Scientist: An arginine stands out at this site, a long, charged side chain on a helical face rich in alanine. The target is a RelE/ParE family toxin from a type II toxin-antitoxin system in Oscillospiraceae.

Its sequence is: MYKLKITPAAAGDLAEISAYISMQLHNPQAARRIAKNITHDLRLLQQNPHLGFSVSSKIGRETNLRALLSGNYFLFYCVENETIQISRILDGRQDYLRVLFRTEEEK

The starting nanobody is: QVQLVESGGGSVQAGGSLRLSCVASGDIDSIAAMGWFRQAPGKEREGVAALLKDFEYTYYADSVKGRFTVSLDNAKNTVYLQMNSLKPEDTALYYCAAGELYTTRRLRAEAYNYWGQGTQVTVSA

Predicted structure:
């Protein structure tokens, strides 16, 4: 089973999603459900890292980035040395490619 | 329901070390984050350190960075706080906390649903 790691940017994404839904939309139950669904899908990735799709095939550019859709959120990740590193967690309806490649220096 | 039980507190001289333990039981699959808080006499409760349960990601208050380390043993459902280079200012009642949301980046108590009873740490000059 693969190890899970998360970048500071992706940890921030999770925190923003949780805070927005629970506090600004006043829906802490939905926030908990979304967190649980993301956690479930992350555990599926630990069992099968290739469950998502390659971002290279979607954009026609060389990258090691993969994506899995979890509800309305893309889980962007890389696989290396039996480790899955979550790079970003972004709403699938925004211009996530612009966000991803504007921050290519992110760790 | 989640229950949290702290242990490992005590008295130590400045410069010393202590390791706190917090054993979690119950519905632990619902927990996204775990952390440590403290409250010194006459002060407000403040966040010390936290981690995201399913990730190797940790967060620390500026006052303890480089001195304290938070870690998790998933097999034992136990979170630890290793406290090195202790100062009298670290004297406080230390609480273990667990939350169901990924809102631990700022160490805010409001993000945590479950709390232990606390374990006393006393650091003498």
């Amino acid at each position: 089973m693969y190890k899970l790691k998360i970048t500071p940017a992706a940890a921030g994404d999770l925190a923003e999603i949780s805070a927005y839904i629970s506090m600004q939309l006043h829906n802490p139950q939905a926030a908990r459900r979304i967190a649980k669904n993301i956690t479930h899908d992350l555990r599926l990735l630990q069992q099968n890292p290739h469950l998502g799709f390659s971002v290279s095939s979607k954009i026609g550019r060389e990258t090691n980035l993969r994506a899995l859709l979890s509800g309305n959120y893309f889980l962007f990740y890389c696989v290396e040395n039996e480790t899955i590193q979550i790079s970003r967690i972004l709403d699938g309806r925004q211009d996530y490619l612009r966000v991803l490649f504007r921050t290519e220096e992110e760790k | 329901q989640v229950q949290l039980v702290e242990s490992g507190g005590g008295s130590v001289q400045a410069g010393g070390s202590l390791r706190l333990s917090c054993v979690a039981s119950g519905d632990i699959d619902s927990i996204a984050a775990m952390g440590w808080f403290r409250q010194a006499p006459g002060k407000e409760r403040e966040g010390v350190a936290a981690l995201l349960k399913d990730f190797e990601y940790t967060y620390y208050a500026d006052s303890v960075k480089g001195r304290f380390t938070v870690s998790l043993d998933n097999a034992k459902n136990t979170v630890y706080l290793q406290m090195n280079s202790l100062k009298p200012e670290d004297t406080a009642l230390y609480y273990c906390a667990a939350g169901e949301l990924y809102t631990t980046r700022r160490l805010r108590a409001e993000a945590y649903n479950y709390w232990g009873q606390g374990t006393q740490v006393t650091v003498s000059a």

Colleague: That arginine is the target's R32, with numbering running sequentially along each chain. All structures and outcomes here are model predictions, untested by experiment.

Scientist: Start with F55G and Y102N. The binder's F55, in CDR2, lies against the target's L4, K5, I6 and L42. Its Y102, in CDR3, meets the target's L14 and A35 and hydrogen-bonds to T39. Which way does binding move?

Colleague: Downward, by the prediction, and no reliable pose emerges. Removing both rings probably leaves nonpolar target surface uncovered. We keep the starting sequence.

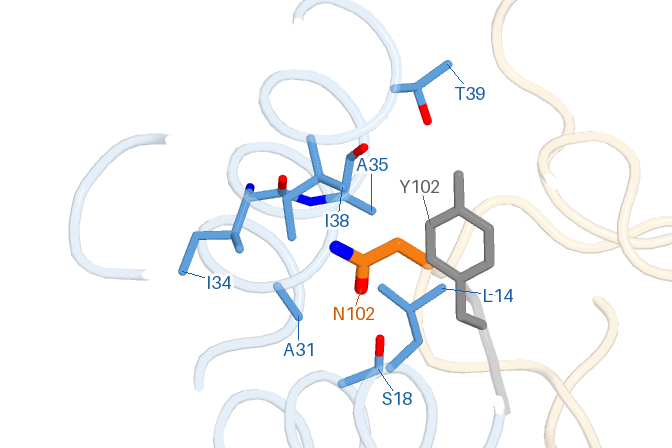
Y102N near target L14, A35 and T39, overlaid on the earlier pose, with the old side chain gray, the new orange and the target blue. Dashes in these pictures mark polar contacts in a single prediction; the discussion ignores those that don't recur across predictions.

Scientist: Next, D54Q, Y102F and N113D. Binder D54 forms a salt bridge with target R43, Y102 sits as before, and N113, in CDR3, has no steady partner. Is binding left intact or changed?

Colleague: Changed, and predicted to be much better. Q54 meets target T39 and L42, bonding to the T39 backbone. F102 adds target I38, F55 adds I86, and D113 pairs with R32. The new charge pair and a less polar ring could both help. This becomes the working design.

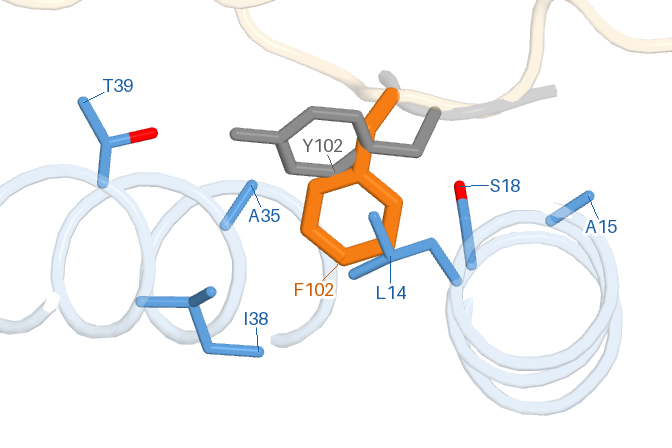
Y102F beside target L14, A35, I38 and T39.

Scientist: Would A32V and A111K be a step backward? The binder's A32, in CDR1, grazes target T39, while its A111, in CDR3, holds nothing steadily.

Colleague: No, a predicted step forward, and both carry over. V32 brushes target A35 and T39, and K111 brushes M23. Binder Q54 gains target L4 and F55 gains L14, while F102 loses I38. Such light contacts don't clearly explain the gain.

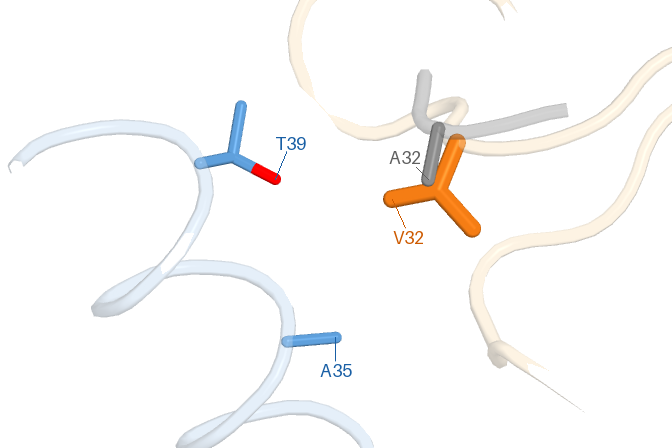
A32V near target A35 and T39.

Scientist: Assume F55L, Y57N and L101I. Binder F55 covers its patch, Y57 in CDR2 rests on target I6, P8 and A11, and L101 in CDR3 on target A31 and R32. Is binding predicted to drop?

Colleague: Yes, steeply, with no dependable pose. Giving up both CDR2 rings may cost too much packing, though the isoleucine could contribute.

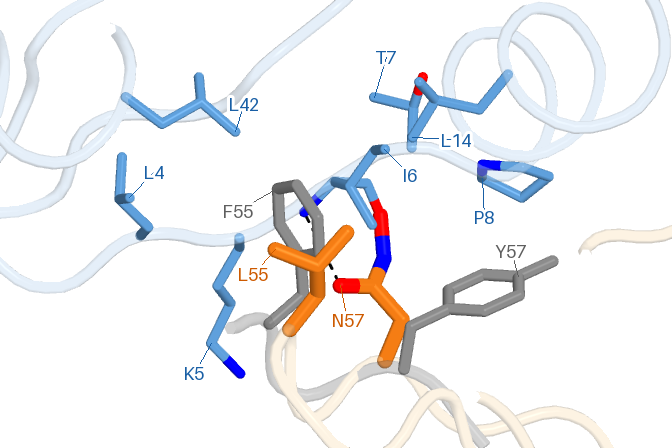
F55L and Y57N near target L4, I6, P8 and L42.

Scientist: Which direction for F55M, E56I, E100W and T104Y? Besides F55 on its patch, binder E56 has no steady contact, E100 is salt-bridged to target R32, and T104 leans on target A15.

Colleague: Sharply downward in the model, which cannot place the binder confidently. Losing a ring and a charge pair while adding bulk to CDR3 offers several possible causes.

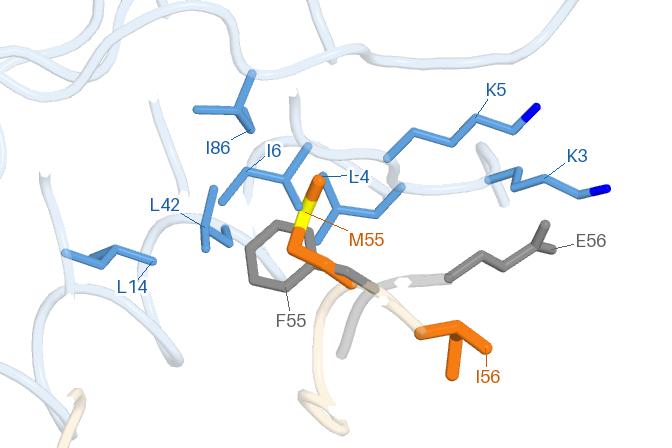
F55M and E56I near target K5, I6 and L42, overlaid on the earlier pose.

Scientist: Should I expect F55Y, L101D and F102N to leave binding intact? Binder F55 and L101 sit as before. F102 rests on target L14 and A35, with a backbone hydrogen bond to S18.

Colleague: Expect a large change for the worse, and an uncertain pose. Each swap adds polarity, which plausibly suits the greasy patches poorly.

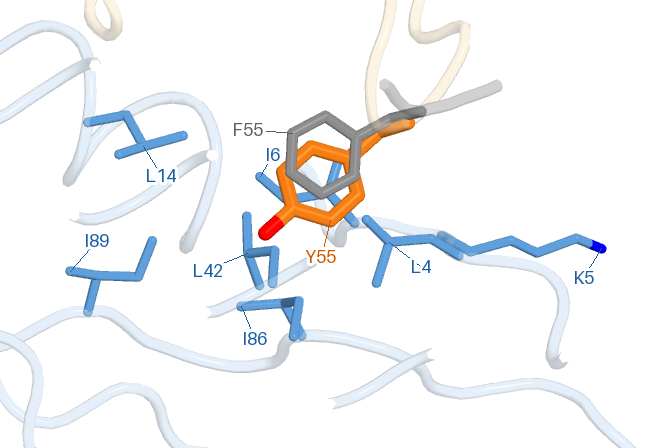
F55Y near target L4, I6 and L42, overlaid on the earlier pose.

Scientist: Are F55P, L101P and T103S a step backward? Binder F55 and L101 have those same partners, and T103 just reaches target A15.

Colleague: Yes, predicted binding worsens greatly, and no pose is trustworthy. Proline restricts the backbone and lacks an amide hydrogen, so both loops may be distorted.

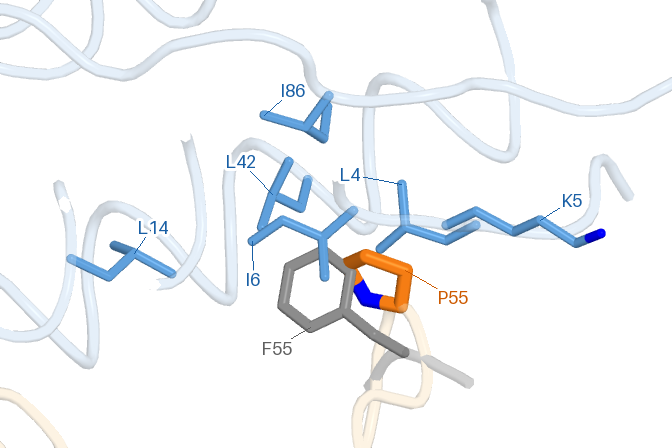
F55P near target L4, I6 and L42, overlaid on the earlier pose.

Scientist: Suppose Q54D and L101E. Binder Q54 touches target L4, T39 and L42 and bonds to the T39 backbone, while L101 lies on target A31 and R32. Does binding drop?

Colleague: Yes, it's predicted to drop. D54 regains target R43, and E101 pairs with R32 and hydrogen-bonds to S22. But binder K53 now sits near the like-charged R43, and F55 loses target L14. Lost packing may outweigh the new charge pairs here. The working design stays.

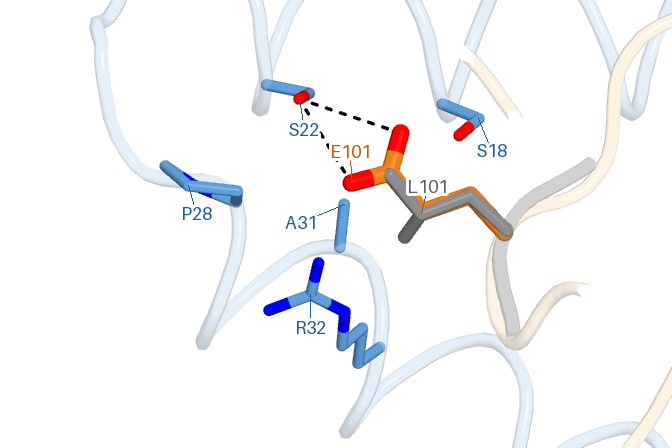
L101E between target S22 and R32.

Scientist: Take Q54D and L101E from the same starting contacts, adding A33I and T104S. Binder A33, in CDR1, has no steady partner, and T104 rests on target A15. Which direction?

Colleague: Upward: predicted binding improves, and all four swaps enter the working design. D54, K53 and F55 behave as in the previous design, and E101 now also lies against target R32. I33 makes no steady contact, S104 only skims target A15, and binder R106 bonds to the backbone of target A11. So A33I, T104S or both make the difference, perhaps by adjusting how the loops sit.

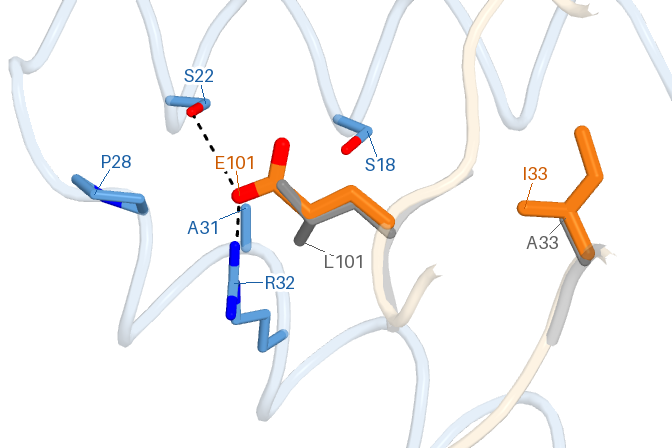
L101E and A33I, with target S22, P28 and R32.

Scientist: Do L52G, F55L and F102L change binding? Binder L52, in CDR2, grazes target A11, F55 covers target L4, K5, I6 and L42, and F102 covers target L14 and A35.

Colleague: Yes, much for the worse as modelled, without a convincing pose. Leucine is hydrophobic too, so ring size and shape may matter, although the glycine could also loosen CDR2.

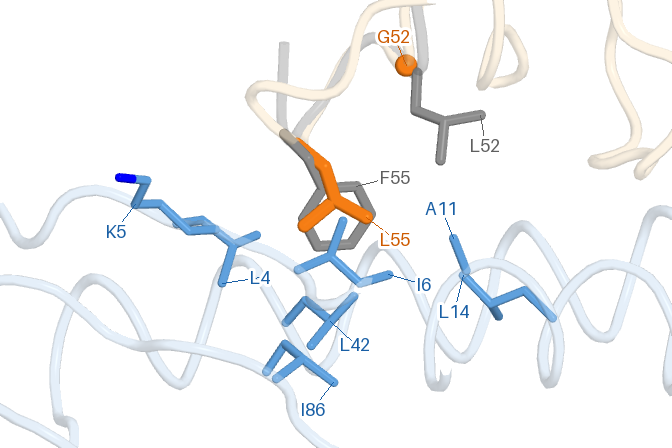
F55L and L52G near target I6, A11 and L42, overlaid on the earlier pose.

Scientist: Would L52F, E101T and S104W set us back? Binder L52 and S104 lightly touch target A11 and A15, respectively, and E101 engages target S22 and R32.

Colleague: Yes, a long way, the model says. F52 settles on target A11, W104 on G12 and A15, and T101 on A31 and R32. Yet E101's salt bridge and hydrogen bond disappear, as do the backbone bonds involving binder F102 and R106. Extra bulk apparently doesn't repay those losses.

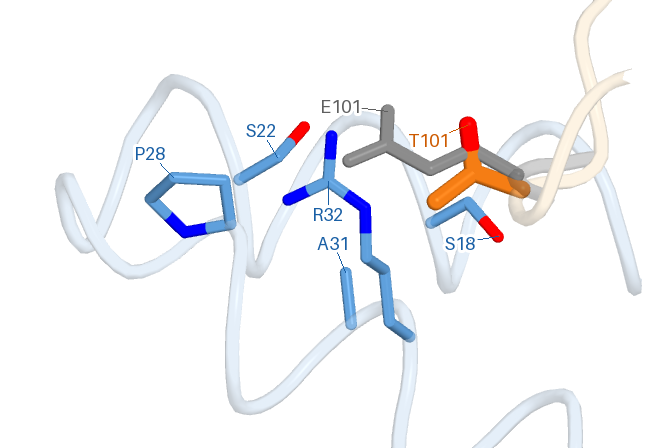
E101T near target S22, A31 and R32.

Scientist: Assume V32Y, E100V, E101W and D113N. Binder V32 brushes target A35 and T39. E100, E101 and D113 all pair with target R32, and E101 also bonds to S22. Is a drop predicted?

Colleague: Yes, a large one. Y32 lies on target A35 and T39 and bonds to the K36 backbone, while W101 spreads over target S22, P28, A31 and R32. V100 barely reaches that arginine and N113 lets go. Stripping away its acidic partners is the likely cost.

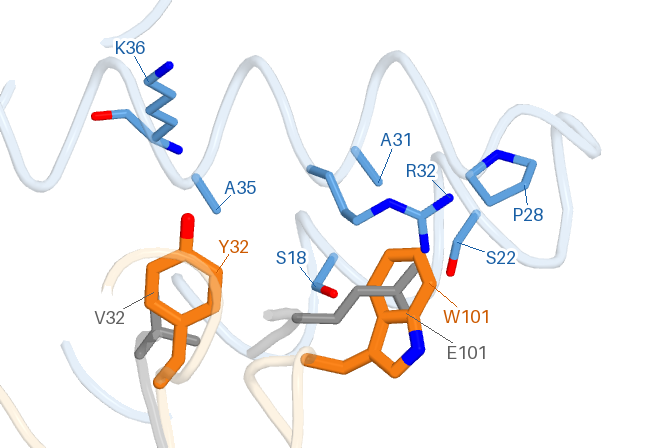
E101W and V32Y near target S22, R32, A35 and K36.

Scientist: Where do K53H, Y57L, F102S and T103N take binding? Binder K53 is near target R43, Y57 rests on target I6 and P8, F102 on L14 and A35, and T103 skims A15.

Colleague: Far downward in the prediction, with the pose unresolved. Any relief of charge repulsion is probably swamped by losing both rings.

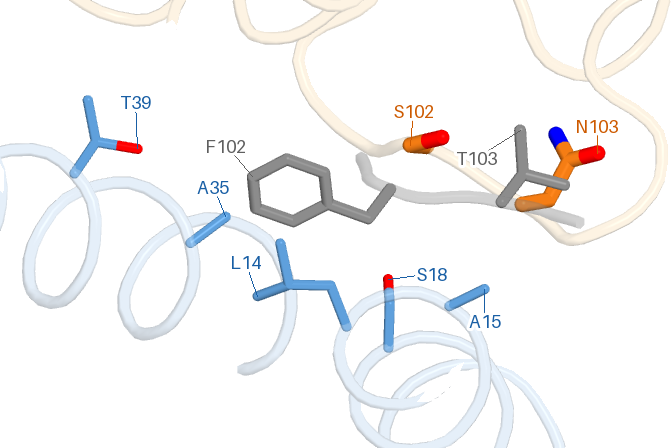
F102S and T103N near target L14, A15 and A35, overlaid on the earlier pose.

Scientist: Do F102Y and T103I leave it intact? Binder F102 still has target L14, A35 and S18, and T103 grazes A15.

Colleague: No, they're expected to weaken it. Y102 keeps those contacts and adds a hydrogen bond to target T39, while I103 still only grazes A15. The contacts don't explain the decline. Burying a hydroxyl may cost more than its bond returns, but T103I could equally be responsible.

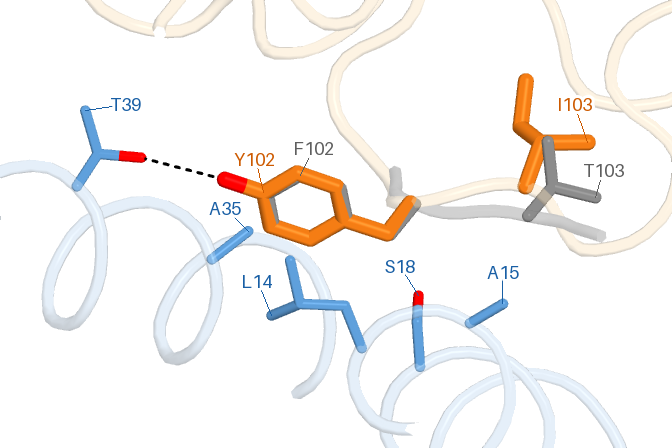
F102Y and T103I near target L14, A15 and T39.

Scientist: Are A109P and E110S a step backward? Neither of these binder CDR3 residues has a steady target contact.

Colleague: More like standing still, as computed. The replacements make no steady contact either, which probably explains it. Neither is kept.

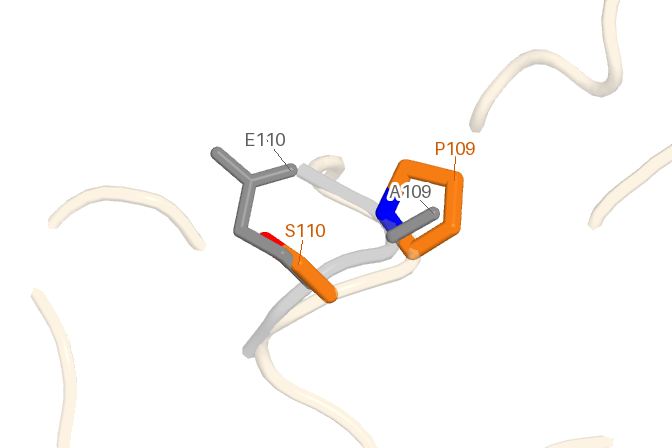
A109P and E110S, with no target residue close enough to draw.

Scientist: Assume R106P and E110S. Binder R106 bonds to the backbone of target A11, and E110 has no partner. Does binding drop?

Colleague: No, it's predicted to stay about level. Neither new residue holds the target, though binder F55 picks up target I86. The R106 bond looks dispensable, and the working design stands.

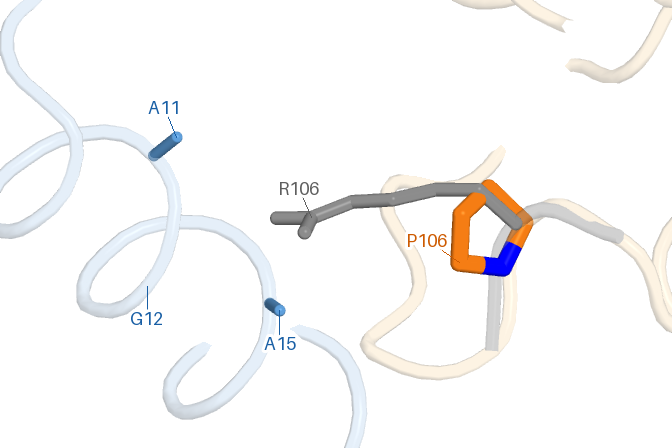
R106P near target A11, G12 and A15.

Scientist: Which design comes out best overall?

Colleague: The one carrying A32V, A33I, L101E, Y102F, T104S, A111K and N113D, with position 54 back to aspartate. It is predicted to bind far better than the start, with a confidently modelled interface.

Its sequence is: QVQLVESGGGSVQAGGSLRLSCVASGDIDSIVIMGWFRQAPGKEREGVAALLKDFEYTYYADSVKGRFTVSLDNAKNTVYLQMNSLKPEDTALYYCAAGEEFTSRRLRAEKYDYWGQGTQVTVSA

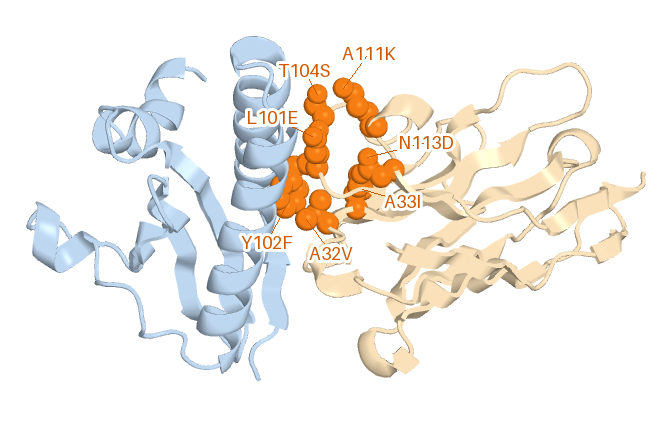
The final complex, target pale blue and binder pale orange, with side chains that differ from the start as orange spheres.

Scientist: So what does this target want from a binder?

Colleague: The predictions favor aromatic rings on its nonpolar patches: binder F55 against target L4, K5, I6 and L42, Y57 against I6 and P8, and F102 against L14 and A35. They also favor acids around target R32, supplied by binder E100, E101 and D113, although E101 comes out ahead only alongside A33I and T104S. Binder D54 pairs with target R43, but glutamine there also appears in improved designs, and positions 106, 109 and 110 look tolerant.

Because swaps come in groups, each position's role is an inference. Still, every design replacing F55 loses its reliable pose. The predictions argue against shrinking those rings, making them more polar, or trading the acids around target R32 for neutral side chains, even ones that touch more surface.